# Mutational analysis of a minibinder against maltose O-acetyltransferase

The target is bacterial maltose O-acetyltransferase.

Target sequence: MGATQVYGTGNIRFGGDALLYPGVYLETEGDGEIVLGKGVVLSSGVHIVARSRIVLGDGCMVGEYASLRDANHTRESGITLRDSPHVARPIVLGREVWIGRGVAVLSGVTLGDHATVGANAVVTRDVAAGETVGGVPAKPLQTR

Starting binder sequence: EPSITLPVPHMTKEQLLERVRSIARNLNVKEYILISKGKEAFATKSLEEVLKKIEKDFKEFDYLKIIL

A model of the two together, with the target as the first chain:
């Protein structure tokens, strides 16, 4: 149950070595693609599910139980949520991005090189290179 | 060279076996390398062989590196 699993189309690209801890779940559907740069670390329980494209640049470290999902069901009249179509917007992490444990990165978000996301944050908007964000919704944290 | 590294001491034998099978089922694996004390201890291109080696000697290894 805690084992790393790869599901779906297998459209996953590796730029070098990736270290995958137990419980990591990687899934692609349709034309969805996951790209993992060299030196990426996915800690225990990380879920990455792509219906369009999810990219982690070289050296990204993703904390335990973080979730990167690039698609959402739509809410449409006359259709249950279960049966509604998905809208997918790519998620892109630059080089050396650090995602704290329990973070959710929402569809369509870009995190610039060296961005840091504090534990348990929900990232709803792009994060600039080198910026540290936290909270729900995630907002810049003042650093010294 | 594309690869996946699995930290063996962080999982049970059953978890490791299941993960190796899942990777082999969904990705094109070229080679399996079991690492002990920082050195390659066993290498094979065969899924069956690496599974048997894990079954026999699981506790001897620190990492399994899977070449893609």
């Amino acid at each position: 149950m805690g084992a790393t699993q790869v599901y779906g189309t297998g459209n996953i690209r590796f730029g070098g070595d990736a270290l995958l801890y137990p419980g990591v779940y990687l899934e692609t559907e349709g034309d969805g693609e996951i790209v993992l740069g060299k030196g990426v670390v996915l800690s225990s329980g990380v879920h990455i599910v792509a219906r369009s494209r999810i990219v982690l640049g070289d050296g990204c470290m993703v904390g335990e139980y973080a979730s990167l999902r690039d698609a959402n069901h739509t809410r449409e009249s006359g259709i249950t949520l279960r049966d509604s179509p998905h809208v997918a917007r790519p998620i892109v992490l630059g080089r050396e991005v650090w995602i704290g444990r329990g973070v959710a990165v929402l569809s369509g978000v870009t995190l610039g090189d060296h961005a840091t996301v504090g534990a348990n944050a929900v990232v709803t908007r792009d994060v600039a290179a080198g910026e540290t964000v936290g909270g729900v919704p995630a907002k810049p944290l003042q650093t010294r | 060279e594309p690869s996946i590294t699995l930290p063996v001491p962080h999982m049970t034998k059953e978890q490791l076996l299941e993960r190796v099978r899942s990777i082999a089922r969904n990705l094109n694996v070229k080679e399996y390398i079991l690492i002990s004390k920082g050195k390659e201890a066993f290498a094979t291109k065969s899924l069956e062989e690496v599974l048997k080696k894990i079954e026999k000697d699981f506790k001897e290894f620190d990492y399994l590196k899977i070449i893609l």

All structures and effects on binding are a prediction model's estimates, presumably reasonable but not measured.

## 1. E18Q

E18Q, in the binder's first helix, leaves the design about as likely to bind, by the model. Glu18 rests against target Ala3 and hydrogen-bonds to target Gln5, whereas Gln18 only grazes the target's Met1 and Ala3. Binder Leu27 gains contact with target Val6, so the lost bond may be either dispensable or compensated. The starting design remains the running best.

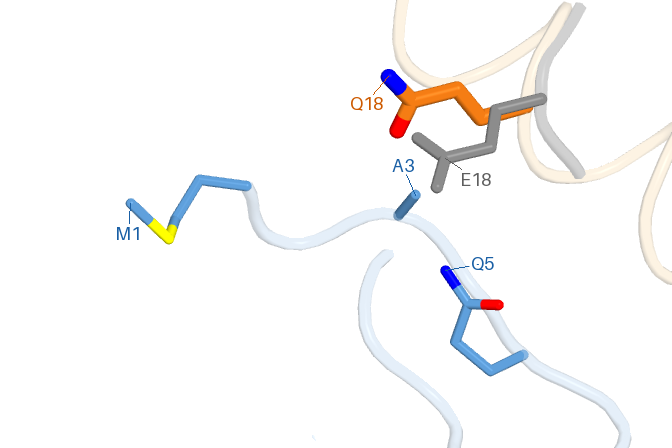
E18Q, with the old side chain in gray, the new one in orange, and target Met1, Ala3 and Gln5 in blue. Each close-up shows one of several predicted models, with close polar atoms joined by dashes; the text follows the consensus of the predictions, so the two can differ.

## 2. S3D

S3D gives a far poorer predicted binder and is discarded. Ser3, in the binder's first strand, pairs its backbone with target Gly16 and Ala18 and hydrogen-bonds to target Asp17. The variant cannot be placed reliably on the target, possibly because the new carboxylate repels that of Asp17.

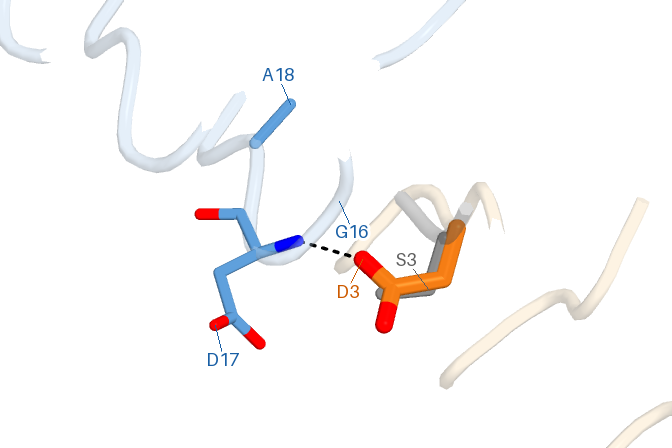
S3D beside target Gly16, Asp17 and Ala18.

## 3. P2L and K65H

Together, P2L and K65H are far inferior by the score, and neither is kept. Binder Pro2, in a loop, lies against target Phe14, while Lys65, in the binder's fourth strand, brushes target Asp17. No dependable complex emerges for the variant. Losing proline's rigidity or lysine's positive charge could be responsible, but the effects cannot be separated.

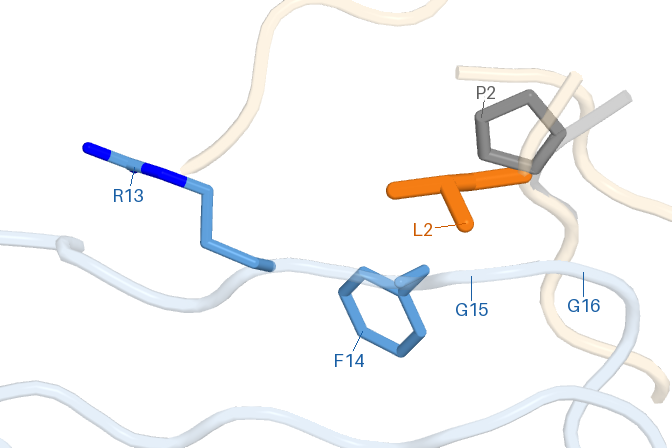
P2L near target Arg13, Phe14 and Gly16, with the variant overlaid on the earlier design's pose.

## 4. R19M

With R19M in the first helix, the design is far more likely to bind, by the model. Arg19 touches target Ala3, Thr4 and Pro22 and hydrogen-bonds to the target's Thr4 and the backbone of its Leu20 and Tyr21. Met19 retains only the packing against Pro22, so the contacts alone do not explain the gain. A nonpolar side chain may avoid the cost of partly burying a charge. This variant becomes the running best.

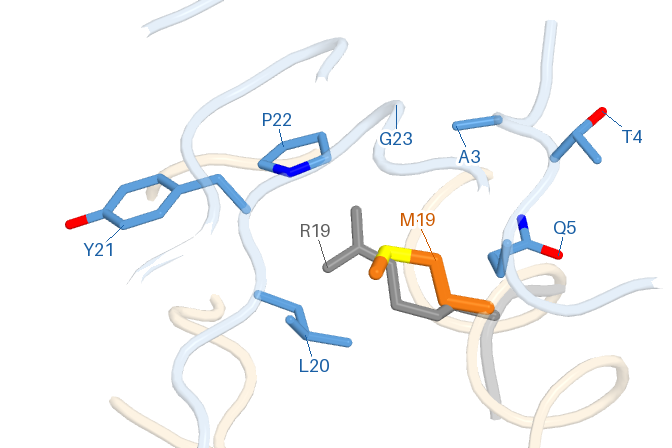
R19M among target Ala3, Thr4, Leu20, Tyr21 and Pro22.

## 5. M11I

M11I, in the loop before the first helix, yields a much poorer predicted binder and is dropped. Both side chains sit against target Pro22, leaving no obvious explanation in the contacts. Isoleucine, branched close to the backbone, may fit less easily than the longer, flexible methionine.

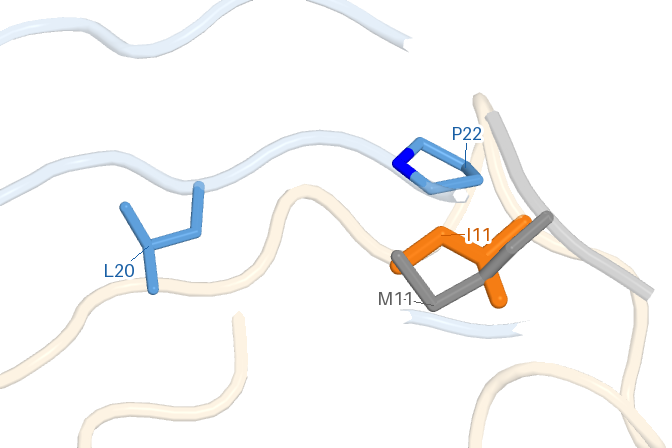
M11I next to target Leu20 and Pro22.

## 6. E1K and S22Y

The variant carrying E1K and S22Y is far less likely to bind, by the model, and is set aside. The binder's first residue only skims the target in either form. On the helix, Ser22 hydrogen-bonds to target Gln5 and the backbone of target Val6, whereas Tyr22 leans on target Tyr7. Binder Asn26 also loses its hydrogen bond and packing with Val6. The bulky ring may push the helix away, although S22Y is not tested alone.

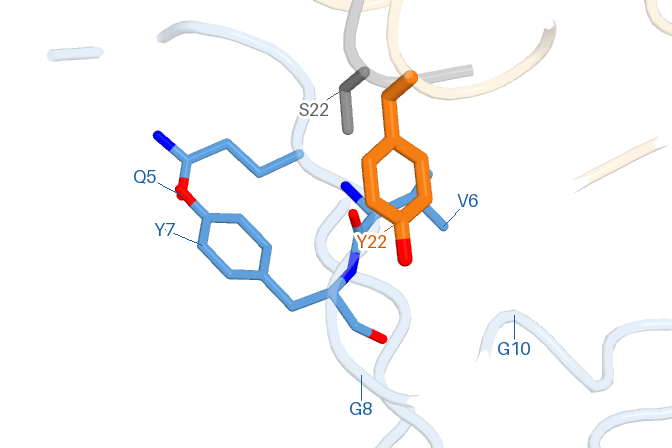
S22Y with target Gln5, Val6 and Tyr7.

## 7. E18Q and N26L

Combining E18Q with N26L produces a better predicted binder, and both helix mutations enter the running best. Gln18 gives up packing against target Ala3 and Gln5 for a marginal contact with target Thr4. Leu26 loses asparagine's hydrogen bond to the backbone of target Val6 but lies against both Val6 and neighboring Tyr7. Since E18Q alone is neutral in the starting design, the added hydrophobic contact is the likelier cause, though this variant does not isolate it.

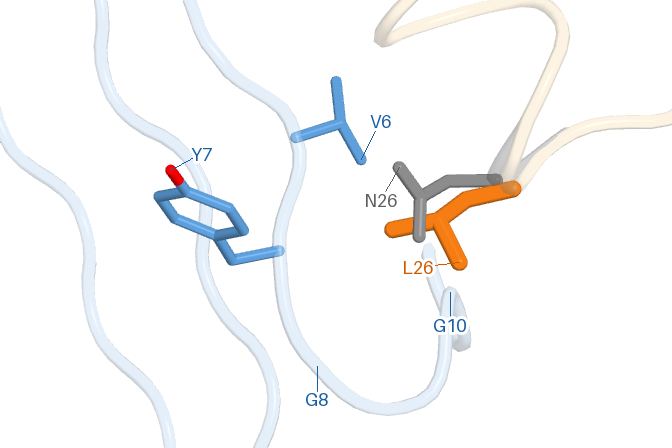
N26L beside target Val6, Tyr7 and Gly8.

## 8. I4N

By the score, I4N is far inferior, and it is rejected. Ile4 extends from the binder's first strand to target Phe14 and Leu20. With Asn4, the model finds no reliable binding arrangement, which suggests that a polar amide is poorly tolerated against this hydrophobic patch.

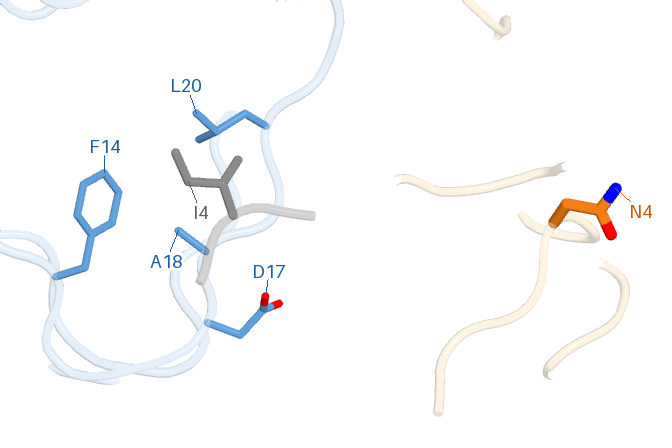
I4N near target Phe14 and Leu20, with the variant superimposed on the earlier design's pose.

## 9. I4F and Q15F

I4F and Q15F together make binding far less likely, by the model, so the running best stands. Before mutation, Ile4 meets target Phe14 and Leu20, and Gln15 on the binder's helix just reaches target Pro22. Afterward, the binder's placement is uncertain. Phe4 may be too bulky for its site, but either ring could be at fault.

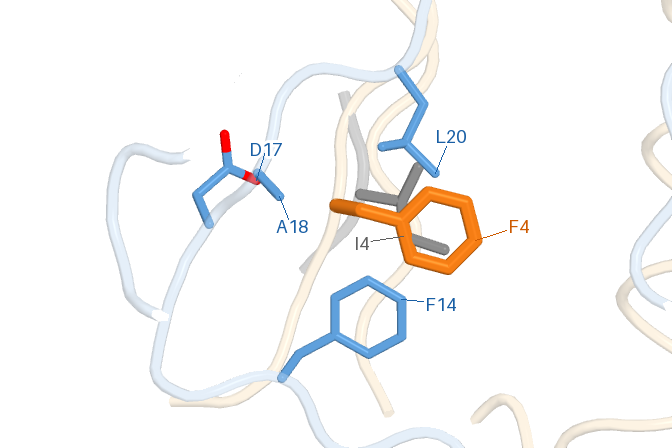
I4F with target Phe14, Ala18 and Leu20.

## 10. M19Q

The M19Q variant is a poorer predicted binder, and methionine stays. In the running best, Met19 makes only light contact with target Leu20, Tyr21 and Pro22, and Gln19 grazes Tyr21 alone. Methionine thus outperforms both glutamine and arginine, consistent with a preference for a nonpolar side chain even without tight packing.

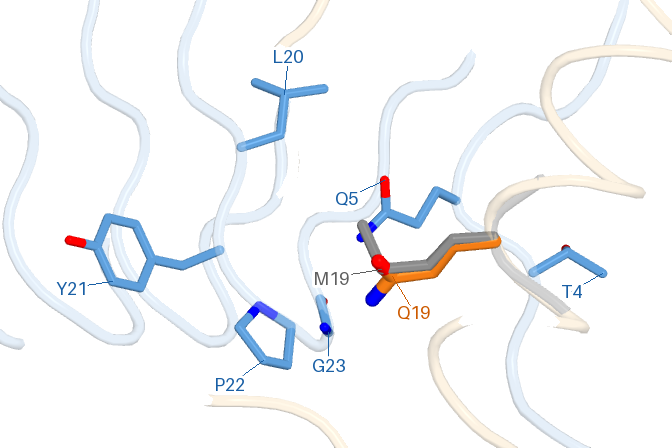
M19Q near target Leu20, Tyr21 and Pro22.

## 11. M11Y

M11Y is far superior by the score and joins the running best. Where Met11 meets only target Pro22, Tyr11 lies against target Tyr21 and Pro22 and hydrogen-bonds to the backbone of target Leu20 and Tyr21. Binder Met19 also gains contact with target Gln5. Tyrosine probably suits this site because its ring covers nonpolar surface while its hydroxyl can satisfy exposed backbone groups.

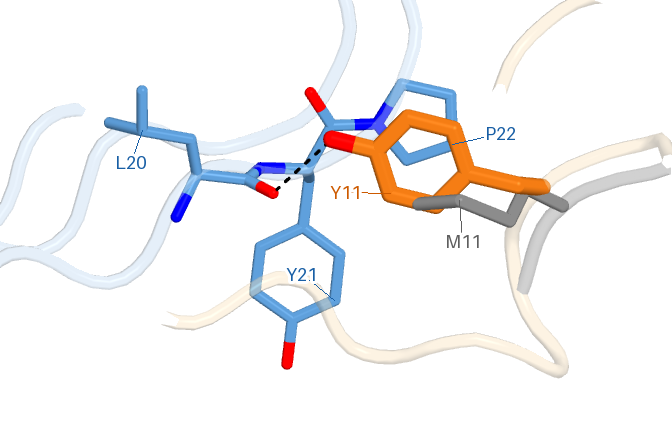
M11Y alongside target Leu20, Tyr21 and Pro22.

## 12. P2T and T5H

A design with P2T and T5H is less likely to bind, by the model, and is not retained. Thr2 keeps the contact with target Phe14 and adds target Gly16. In the first strand, His5 preserves backbone pairing with target Ala18 and Leu20 and contact with target Leu19, but merely rests against target Asp17, to which Thr5 hydrogen-bonds. The decline may reflect that missing bond, a looser terminus without proline, or both.

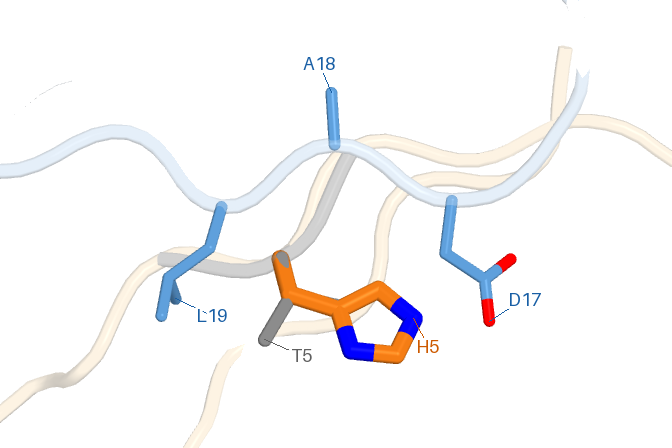
T5H with target Asp17, Ala18 and Leu19.

## 13. L27I

L27I, in the loop after the first helix, gives a comparable predicted binder. Leu27 touches target Gly10 and Phe14, whereas Ile27 keeps only Phe14, and binder Ser22 picks up contact with target Gln5. Either aliphatic side chain appears adequate beside the aromatic ring. The running best keeps leucine.

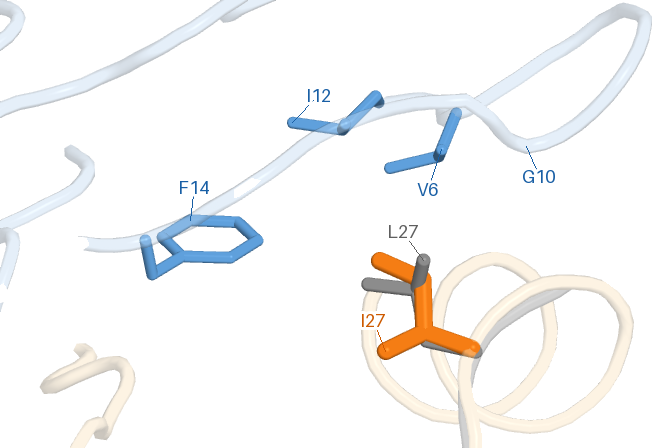
L27I among target Gly10, Ile12 and Phe14.

## 14. Y11M and Q18V

Pairing Y11M with Q18V results in a far poorer predicted binder, and both are discarded. Met11 retains contact with target Pro22 but loses tyrosine's hydrogen bonds and its packing against target Tyr21. Val18 still touches target Ala3 but lacks the bond that Gln18 now makes to that residue's backbone, and binder Ser22 loses packing against target Val6. Variant 11 points to tyrosine's removal as a major cause, though Q18V may contribute.

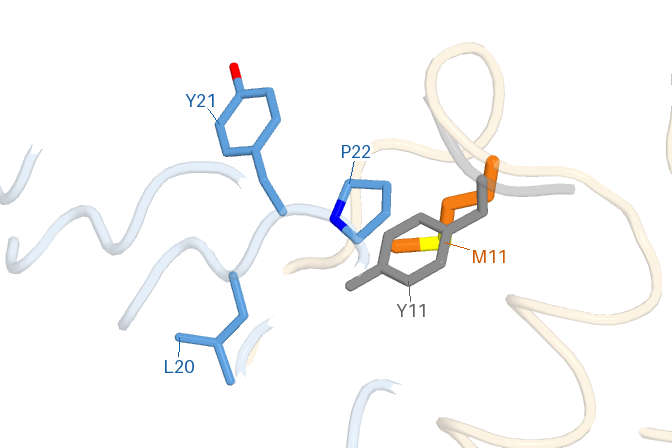
Y11M beside target Leu20, Tyr21 and Pro22.

## 15. I4L and Y11F

The combination of I4L and Y11F is inferior by the score and is not carried forward. Leu4 still reaches target Phe14 and Leu20, although binder Pro2 loses its contact with Phe14. Phe11 maintains packing against target Tyr21 and Pro22 but, lacking the hydroxyl, forms no bonds to the target backbone. Those bonds plausibly matter, but the altered shape at binder position 4 could also account for the loss.

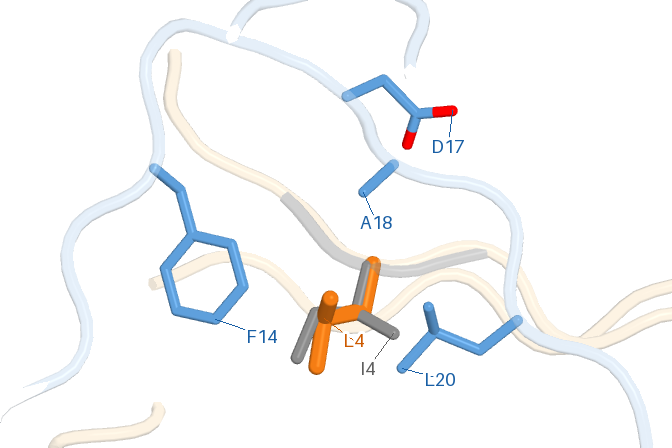
I4L next to target Phe14 and Leu20.

## 16. I4A and L26K

With I4A and L26K, binding is about as likely as before, by the model, and the running best is unchanged. Ala4 keeps contact with target Phe14 but no longer reaches target Leu20. Lys26 stays against target Val6 and exchanges target Tyr7 for Gly8, hydrogen-bonding to the glycine's backbone. Both mutations may be tolerated, or a gain from one may offset a loss from the other.

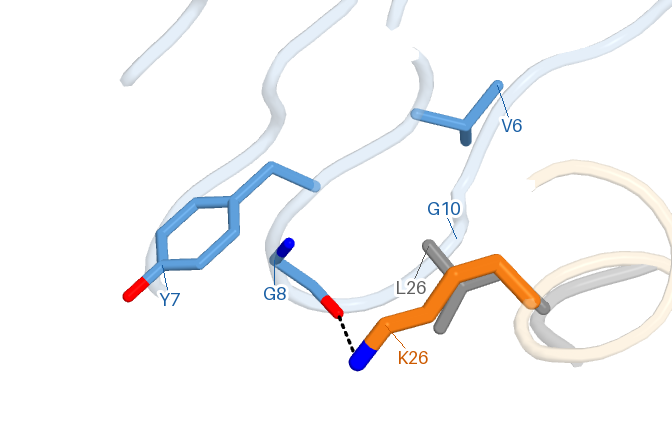
L26K with target Val6, Tyr7 and Gly8.

## Final design and target preferences

The best design overall is variant 11, which carries M11Y, E18Q, R19M and N26L. It is a far better predicted binder than the starting design, and its interface is modelled with confidence.

Final binder sequence: EPSITLPVPHYTKEQLLQMVRSIARLLNVKEYILISKGKEAFATKSLEEVLKKIEKDFKEFDYLKIIL

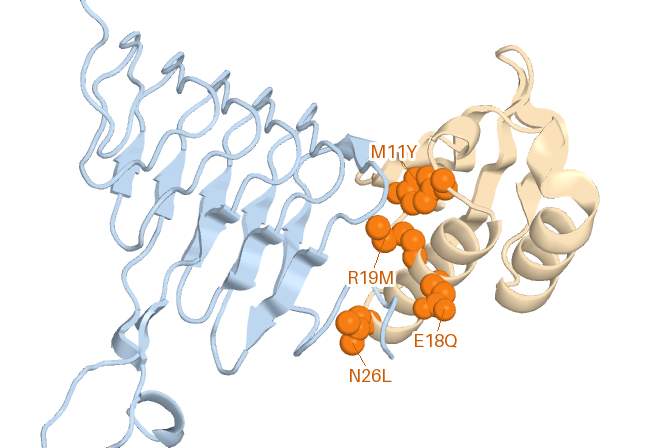
The final complex, with the target in pale blue, the binder in pale orange and side chains that differ from the start as orange spheres.

The predictions favor a binder strand whose Ser3 and Thr5 pair with the backbone of target Gly16, Ala18 and Leu20 while offering small hydroxyl side chains to target Asp17. Binder Pro2, Ile4, Leu27 and Leu68 form a nonpolar cluster around target Phe14. Isoleucine serves about as well as leucine at binder position 27, and alanine is tolerated at position 4, at least alongside L26K.

Around target Tyr21 and Pro22, the predictions favor tyrosine at binder position 11, combining ring packing with bonds to the target backbone, and nonpolar methionine at position 19. Along target Val6 and Tyr7, they appear to favor a small serine at binder position 22 and leucine over asparagine at position 26, though both readings come from paired mutations.

The clearest binder changes to avoid, by the model, are aspartate at position 3, asparagine at 4, isoleucine at 11, and arginine or glutamine at 19. Aromatic rings at positions 4, 15 and 22 and replacement of Pro2 are also suspect, but are tested only in combination.